Designing a Minibinder Against an Organic Hydroperoxide Resistance Regulator

The target is the organic hydroperoxide resistance transcriptional regulator from Alphaproteobacteria.

Target sequence: MTKADTPSPEELMKLDNFLCFAIYSANHAFTRVYKPLLDELDLTYPQYLVMVVLWEKDDQTVGSLGEKLFLESSTLTPMLKRLEAIGYISRIRDRADERQVRVRLTETGRALKAKASTVPCGILDATGMQPAEIGRLKQEIVALRASLLR

Starting binder sequence: SEEYEEVVEKAKKFLEEKKEIPEDEEELLDVIDQAWKLKEDVQIEQFDVWMEYFKSGGKNAEELKKRIQELEELLEELEDFIEEREKYAASQ

Predicted starting complex, target first:
Amino acid sequence: MTKADTPSPEELMKLDNFLCFAIYSANHAFTRVYKPLLDELDLTYPQYLVMVVLWEKDDQTVGSLGEKLFLESSTLTPMLKRLEAIGYISRIRDRADERQVRVRLTETGRALKAKASTVPCGILDATGMQPAEIGRLKQEIVALRASLLR
Amino acid sequence: SEEYEEVVEKAKKFLEEKKEIPEDEEELLDVIDQAWKLKEDVQIEQFDVWMEYFKSGGKNAEELKKRIQELEELLEELEDFIEEREKYAASQ
């Protein structure tokens, strides 16, 4: 099916039966749940994701963060500068390659993780799903994404 | 609705009041931050209006089509606003 340059709202209604629209609309529904929780942390969604990646594995390059988050460096750099100004991270020139910048959690950034636990808890409450159910759904979505990226 | 009008008014006011790129870096980063948060609000409202449009069956949807168009224009303005300032901040 050839897509028009600018699909109309009526054409979107025809997409209602498609898997891609189900994923699209589910993503917006998740944002609805995330937004008020992240507002309490004073973080944008991409800033929150940066923190999540660092909480999993600290001390990463800006390039590595960009790859994991699918973000260009021009978008990522001001987010990191903001997080540094707030005091959650530090940006340090890589000793091995001065063209690279490493990103590390501060003590305050590490401590934020506990307060941020409200976000995954809020998601669980909103879905009404058991953790095992969410895990299976995630695996299916990740497998789908891998197939589409081949 | 009141939510639609509130979101639109807030975004338009922000774009007008903050149209000059700040010289102070901390202020610039804060403005980018606010713009991202506003973009999120506009995206949520656009989704809500599209869902209402789908439920309407089309006939009484002329007002909803106008709202979708206005929100799309606001999103484009916010995206341009953010991109310009992010490139500037990244070059500093």

All structures and outcomes described here are predictions from a structural model and have not been verified by experiment.

The first round changes binder leucine 29 to glutamate, aspartate 33 to leucine and aspartate 41 to glutamine. Predicted affinity falls sharply. In the starting design's second helix, Leu29 packs against target Pro78 and Lys81, Asp33 bonds to target Gln47 and Arg82, and Asp41 pairs with target Lys35. The mutant cannot be placed reliably. Losing a hydrophobic contact and two salt bridges is a plausible cause, and the starting design remains the incumbent.

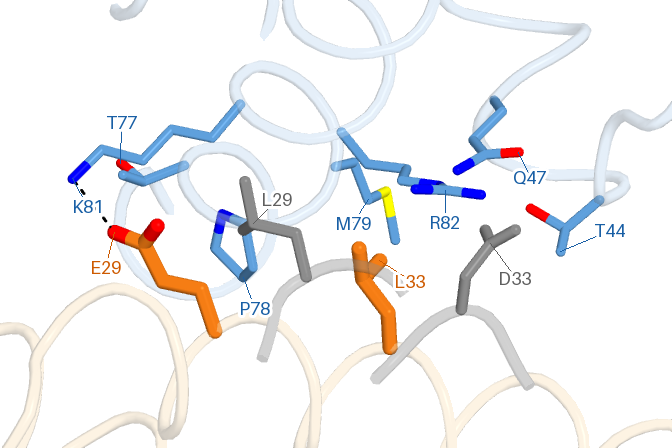
Leucine 29 to glutamate and aspartate 33 to leucine near target Gln47, Pro78, Lys81 and Arg82, with old side chains gray, new ones orange and target residues blue. Throughout, dashed lines are the polar contacts of just the one model drawn; a bond that most other predictions lack is treated as absent in the text.

Next, binder lysine 37 becomes methionine, and predicted affinity holds steady. Methionine gives up a salt bridge to target Asp42 but still rests on Thr44, while binder Phe47 gains contact with target Arg32. The bridge seems dispensable, perhaps because exposed ion pairs compete with water. The incumbent stays.

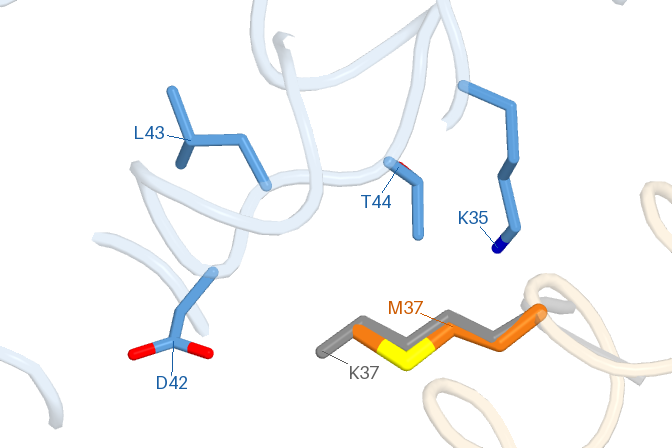
Lysine 37 to methionine beside target Asp42, Leu43 and Thr44.

Round three mutates binder tyrosine 53 to lysine, isoleucine 68 to leucine and glutamine 92 to valine. The design ranks worse and is dropped. Tyr53 and Ile68 have no lasting contact with the target, and the terminal Gln92 only grazes target Lys81. The mutant's binding mode is uncertain, and the contacts do not explain why.

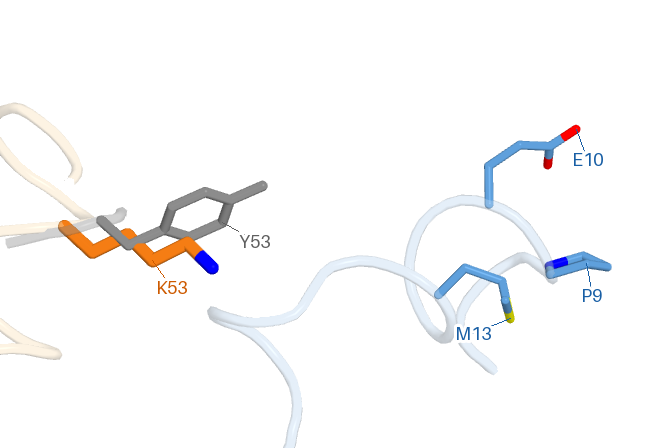
Tyrosine 53 to lysine, with target Pro9, Glu10 and Met13.

In round four, binder aspartate 33 becomes lysine, phenylalanine 47 becomes alanine and phenylalanine 54 becomes leucine. Predicted binding is weaker, so the incumbent stands. Lys33 finds target Asp42, but it puts a positive charge near Arg82, formerly the aspartate's partner. Ala47 keeps target His28 and loses Ser25, and Leu54 no longer reaches target Phe21. Either repulsion or lost packing could be responsible.

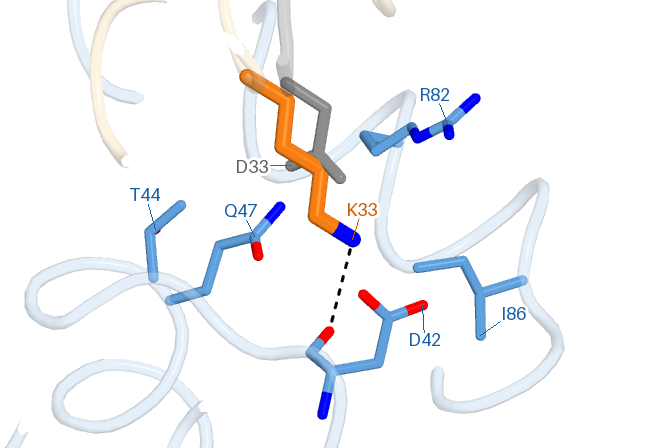
Aspartate 33 to lysine among target Asp42, Thr44, Gln47 and Arg82.

Round five changes binder phenylalanine 47 to tyrosine, and predicted affinity rises. The ring still lies against target His28, but it trades Ser25 for Ala29 and Arg32. Elsewhere, binder Trp50 picks up target Ser25, binder Trp36 reaches target Thr44, and binder Lys37 gains a backbone hydrogen bond with target Lys35. These scattered gains suggest that the helix seats a little differently. The Tyr47 design becomes the incumbent.

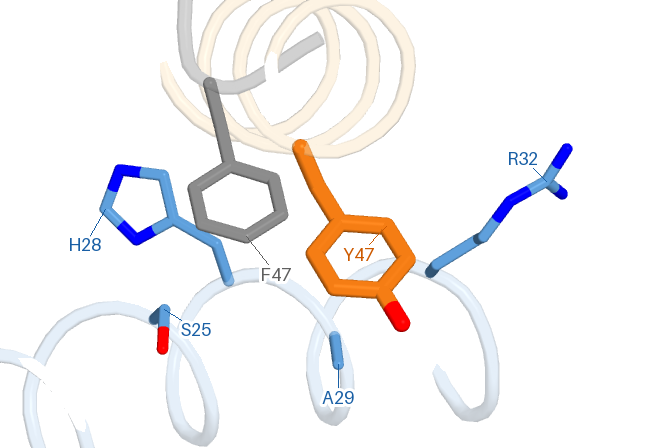
Phenylalanine 47 to tyrosine beside target Ser25, His28, Ala29 and Arg32.

Mutating binder glutamine 43 to methionine in round six leaves predicted affinity essentially unchanged. Both side chains lie against target His28, and methionine replaces a hydrogen bond to Thr31 with nonpolar contact. The two interactions appear to be of similar worth, and the mutation is not adopted.

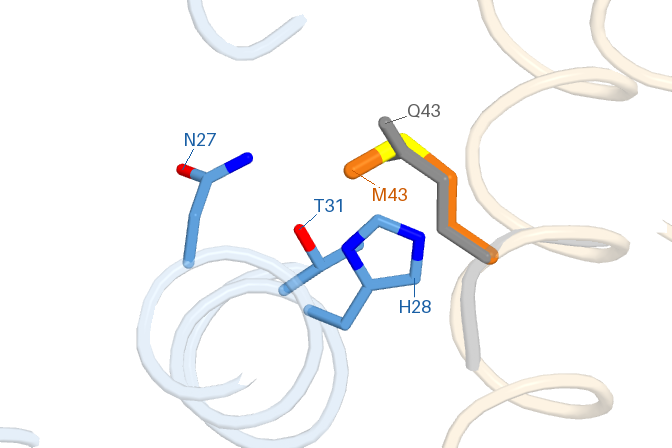
Glutamine 43 to methionine near target Asn27, His28 and Thr31.

Round seven combines binder glutamine 43 to methionine with glutamate 86 to glutamine. The pair is predicted to stabilize the complex, and both are carried forward. Met43 again covers target His28 and Thr31. In the third helix, Gln86 keeps target Pro78 but loses glutamate's hydrogen bond and packing with Thr75. Since Met43 alone made no difference, Gln86 probably matters, by itself or in combination. The contacts offer no clear reason, though a neutral amide may cost less to shield from water than a carboxylate.

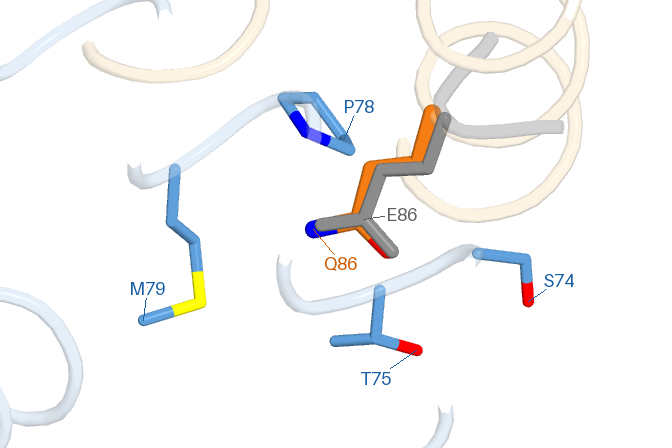
Glutamate 86 to glutamine near target Ser74, Thr75, Pro78 and Met79.

In round eight, binder leucine 29 goes to arginine, aspartate 30 to glutamate and tyrosine 47 back to phenylalanine. Predicted affinity is far lower, and the incumbent is kept. No dependable pose emerges. Leu29 had packed against target Pro78, Lys81 and Arg82, where an arginine would probably be repelled. However, lengthening Asp30 may also disturb its salt bridge to Arg82, and Phe47 undoes an earlier gain.

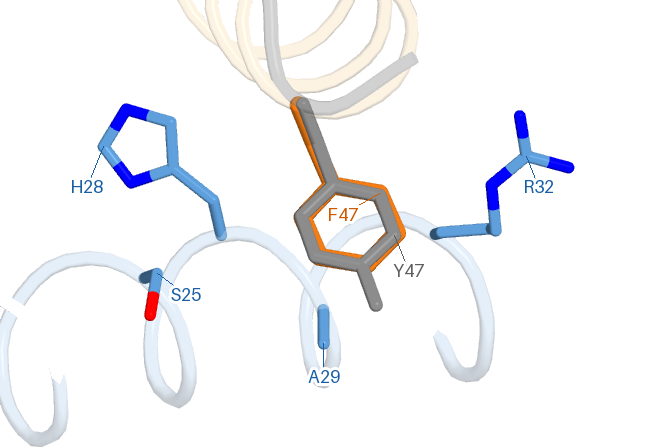
Tyrosine 47 to phenylalanine beside target Ser25, His28, Ala29 and Arg32.

Round nine turns binder lysine 37 into aspartate, with no appreciable change in predicted binding. The reversed charge swaps a salt bridge with target Asp42 for one with Lys35 and sits close to target Asp39. Meanwhile, binder Glu40 loses its own bridge to Lys35. The charges seem merely to change partners, and the incumbent keeps its lysine.

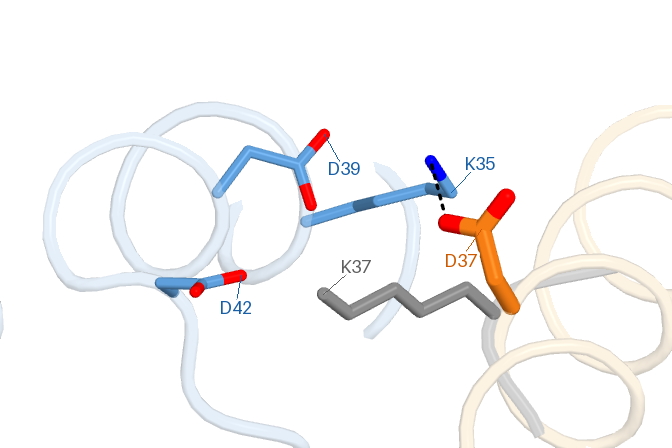
Lysine 37 to aspartate near target Lys35, Asp39 and Asp42.

Round ten mutates binder glutamate 25 to alanine, glutamate 40 to methionine and aspartate 41 to asparagine. Together they are predicted to destabilize the complex severely, and none is kept. Ala25 loses the salt bridge to target Lys81. Met40 still packs against target Thr31 and Lys35, and Asn41 only brushes Lys35, so neither offsets that lysine's charge. The acids probably matter as a group, though their separate shares are unknown.

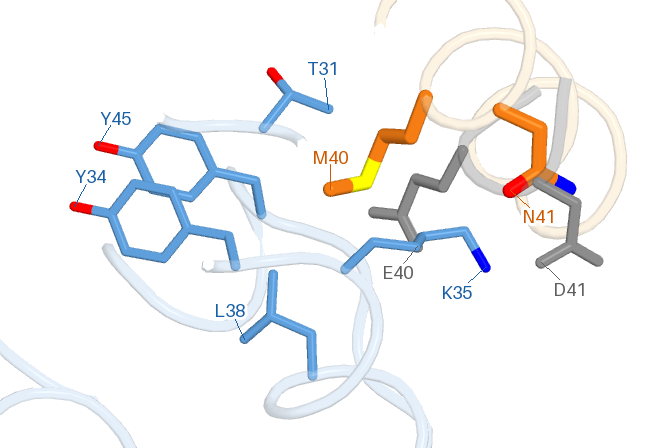
Glutamate 40 to methionine and aspartate 41 to asparagine near target Thr31, Tyr34 and Lys35.

When binder aspartate 48 becomes tyrosine in round eleven, the design ranks about level with the incumbent. A salt bridge to target Arg32 gives way to packing against the same residue. Arginine can partner either an acid or an aromatic ring, which may explain the even trade. Asp48 stays.

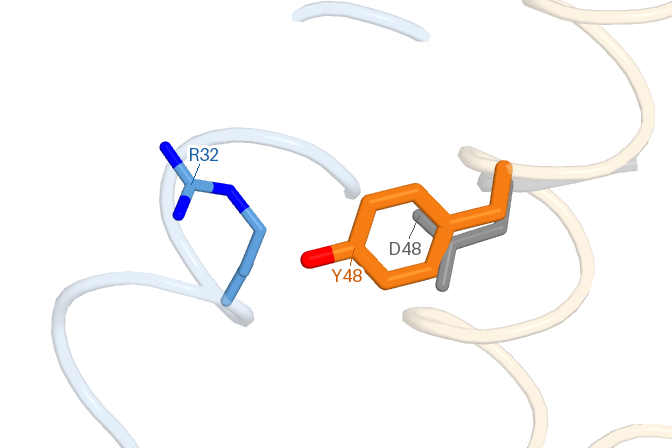
Aspartate 48 to tyrosine beside target Arg32.

Round twelve changes binder tyrosine 47 to valine. Predicted binding is stronger, and this design takes over as the incumbent. Valine keeps target His28 but gives up Ala29, and binder Gln46 also loses packing against His28, so added contact cannot explain the gain. A compact side chain may let the helices fit together more easily, but size cannot be the whole story, since tyrosine outranked the slightly smaller phenylalanine.

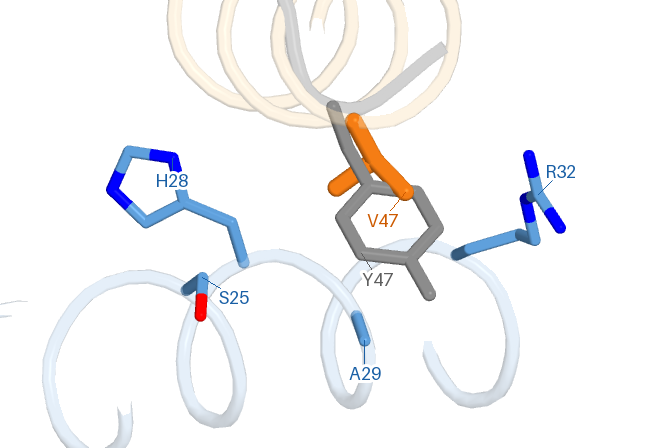
Tyrosine 47 to valine beside target Ser25, His28, Ala29 and Arg32.

In round thirteen, binder aspartate 33 becomes alanine and glutamine 86 becomes phenylalanine. Predicted affinity drops steeply, leaving the incumbent in place. Ala33 forfeits the hydrogen bond to target Gln47 and the salt bridge to Arg82. Gln86 touches both target Thr75 and Pro78 in the incumbent, and Phe86 keeps these and adds Met79. The lost polar bonds are the likelier cause, although the ring could also be a poor fit.

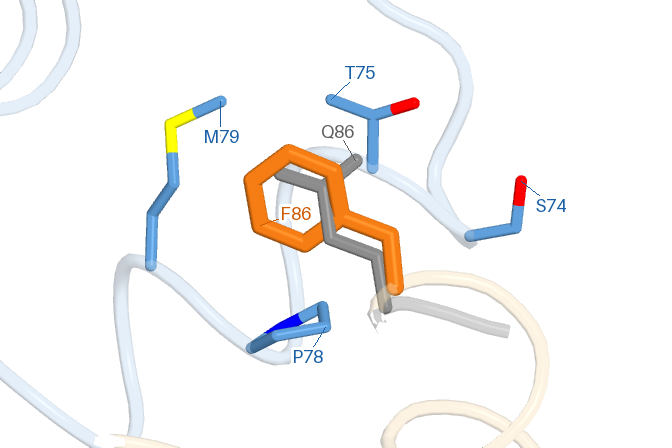
Glutamine 86 to phenylalanine near target Ser74, Thr75, Pro78 and Met79.

Round fourteen replaces binder glutamate 83 with arginine, and predicted affinity stays where it was. Neither residue makes persistent contact with the target from this spot on the third helix, which probably explains the indifference to charge. The incumbent is unchanged.

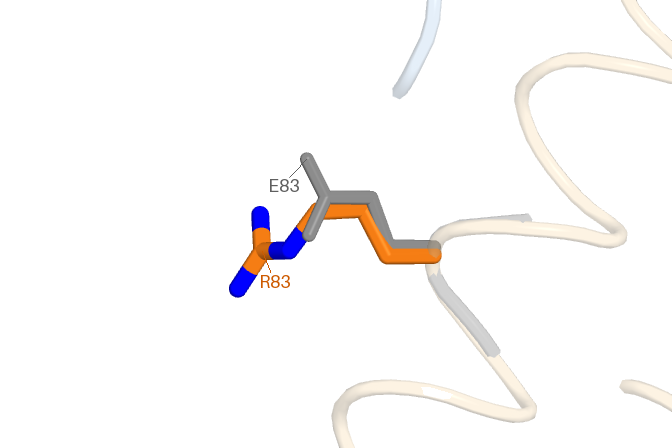
Glutamate 83 to arginine, with no target residue close enough to show.

Round fifteen mutates binder lysine 37 to phenylalanine, lysine 65 to glutamate and glutamate 83 to arginine. Predicted affinity is higher, and all three are retained. Phe37 gives up lysine's polar bonds with target Lys35 and Asp42 and lies against the loop residues Leu43 and Thr44. Its ring may cover this loop better than lysine, methionine or aspartate can. Positions 65 and 83 stay clear of the target, and Arg83 alone had no effect, so Phe37 is the likeliest contributor, though it is never tested by itself.

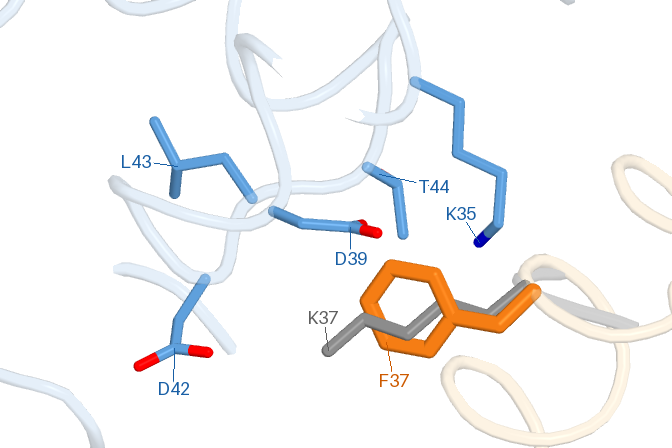
Lysine 37 to phenylalanine near target Asp42, Leu43 and Thr44.

This design is the best overall. It carries Phe37, Met43, Val47, Glu65, Arg83 and Gln86, ranks far better than the start, and has a confidently predicted interface.

Final binder sequence: SEEYEEVVEKAKKFLEEKKEIPEDEEELLDVIDQAWFLKEDVMIEQVDVWMEYFKSGGKNAEELEKRIQELEELLEELEDFIRERQKYAASQ

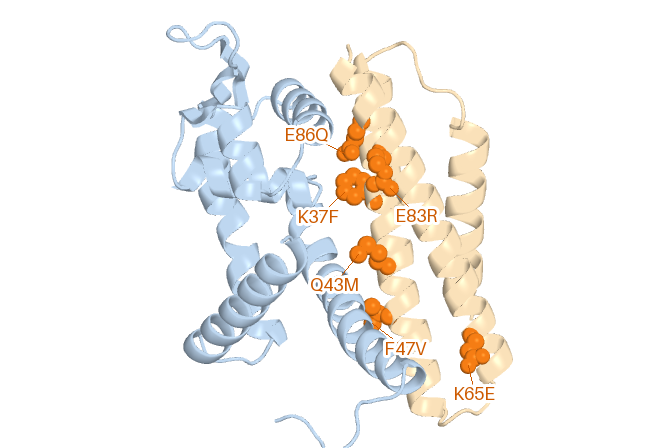
The final complex, with the target pale blue, the binder pale orange and side chains that differ from the start as orange spheres.

For this target, the predictions favor a binder helix that meets basic residues with acids. Binder Glu25 pairs with target Lys81, Asp30 and Asp33 with Arg82, and Glu40 and Asp41 with Lys35. Target Arg32 accepts either aspartate or tyrosine at binder position 48.

Among the acids, the favored design places nonpolar side chains. Binder Leu29 lies on target Pro78, Trp36 on Thr44 and Pro46, Phe37 on Leu43 and Thr44, Met43 and Ile44 around Thr31, and Trp50 and Phe54 on Phe21. Against target His28, binder position 47 does best with valine, followed by tyrosine. On the binder's third helix, neutral Gln86 is preferred beside target Pro78, and Glu72 hydrogen bonds to target Tyr24.

The predictions argue against charging binder position 29, removing the acid at 33, or stripping the acids that face target Lys35 and Lys81, although each warning rests on mutations made in combination. They also give no reason to seek contacts for their own sake, since a design can touch the target less and still rank better.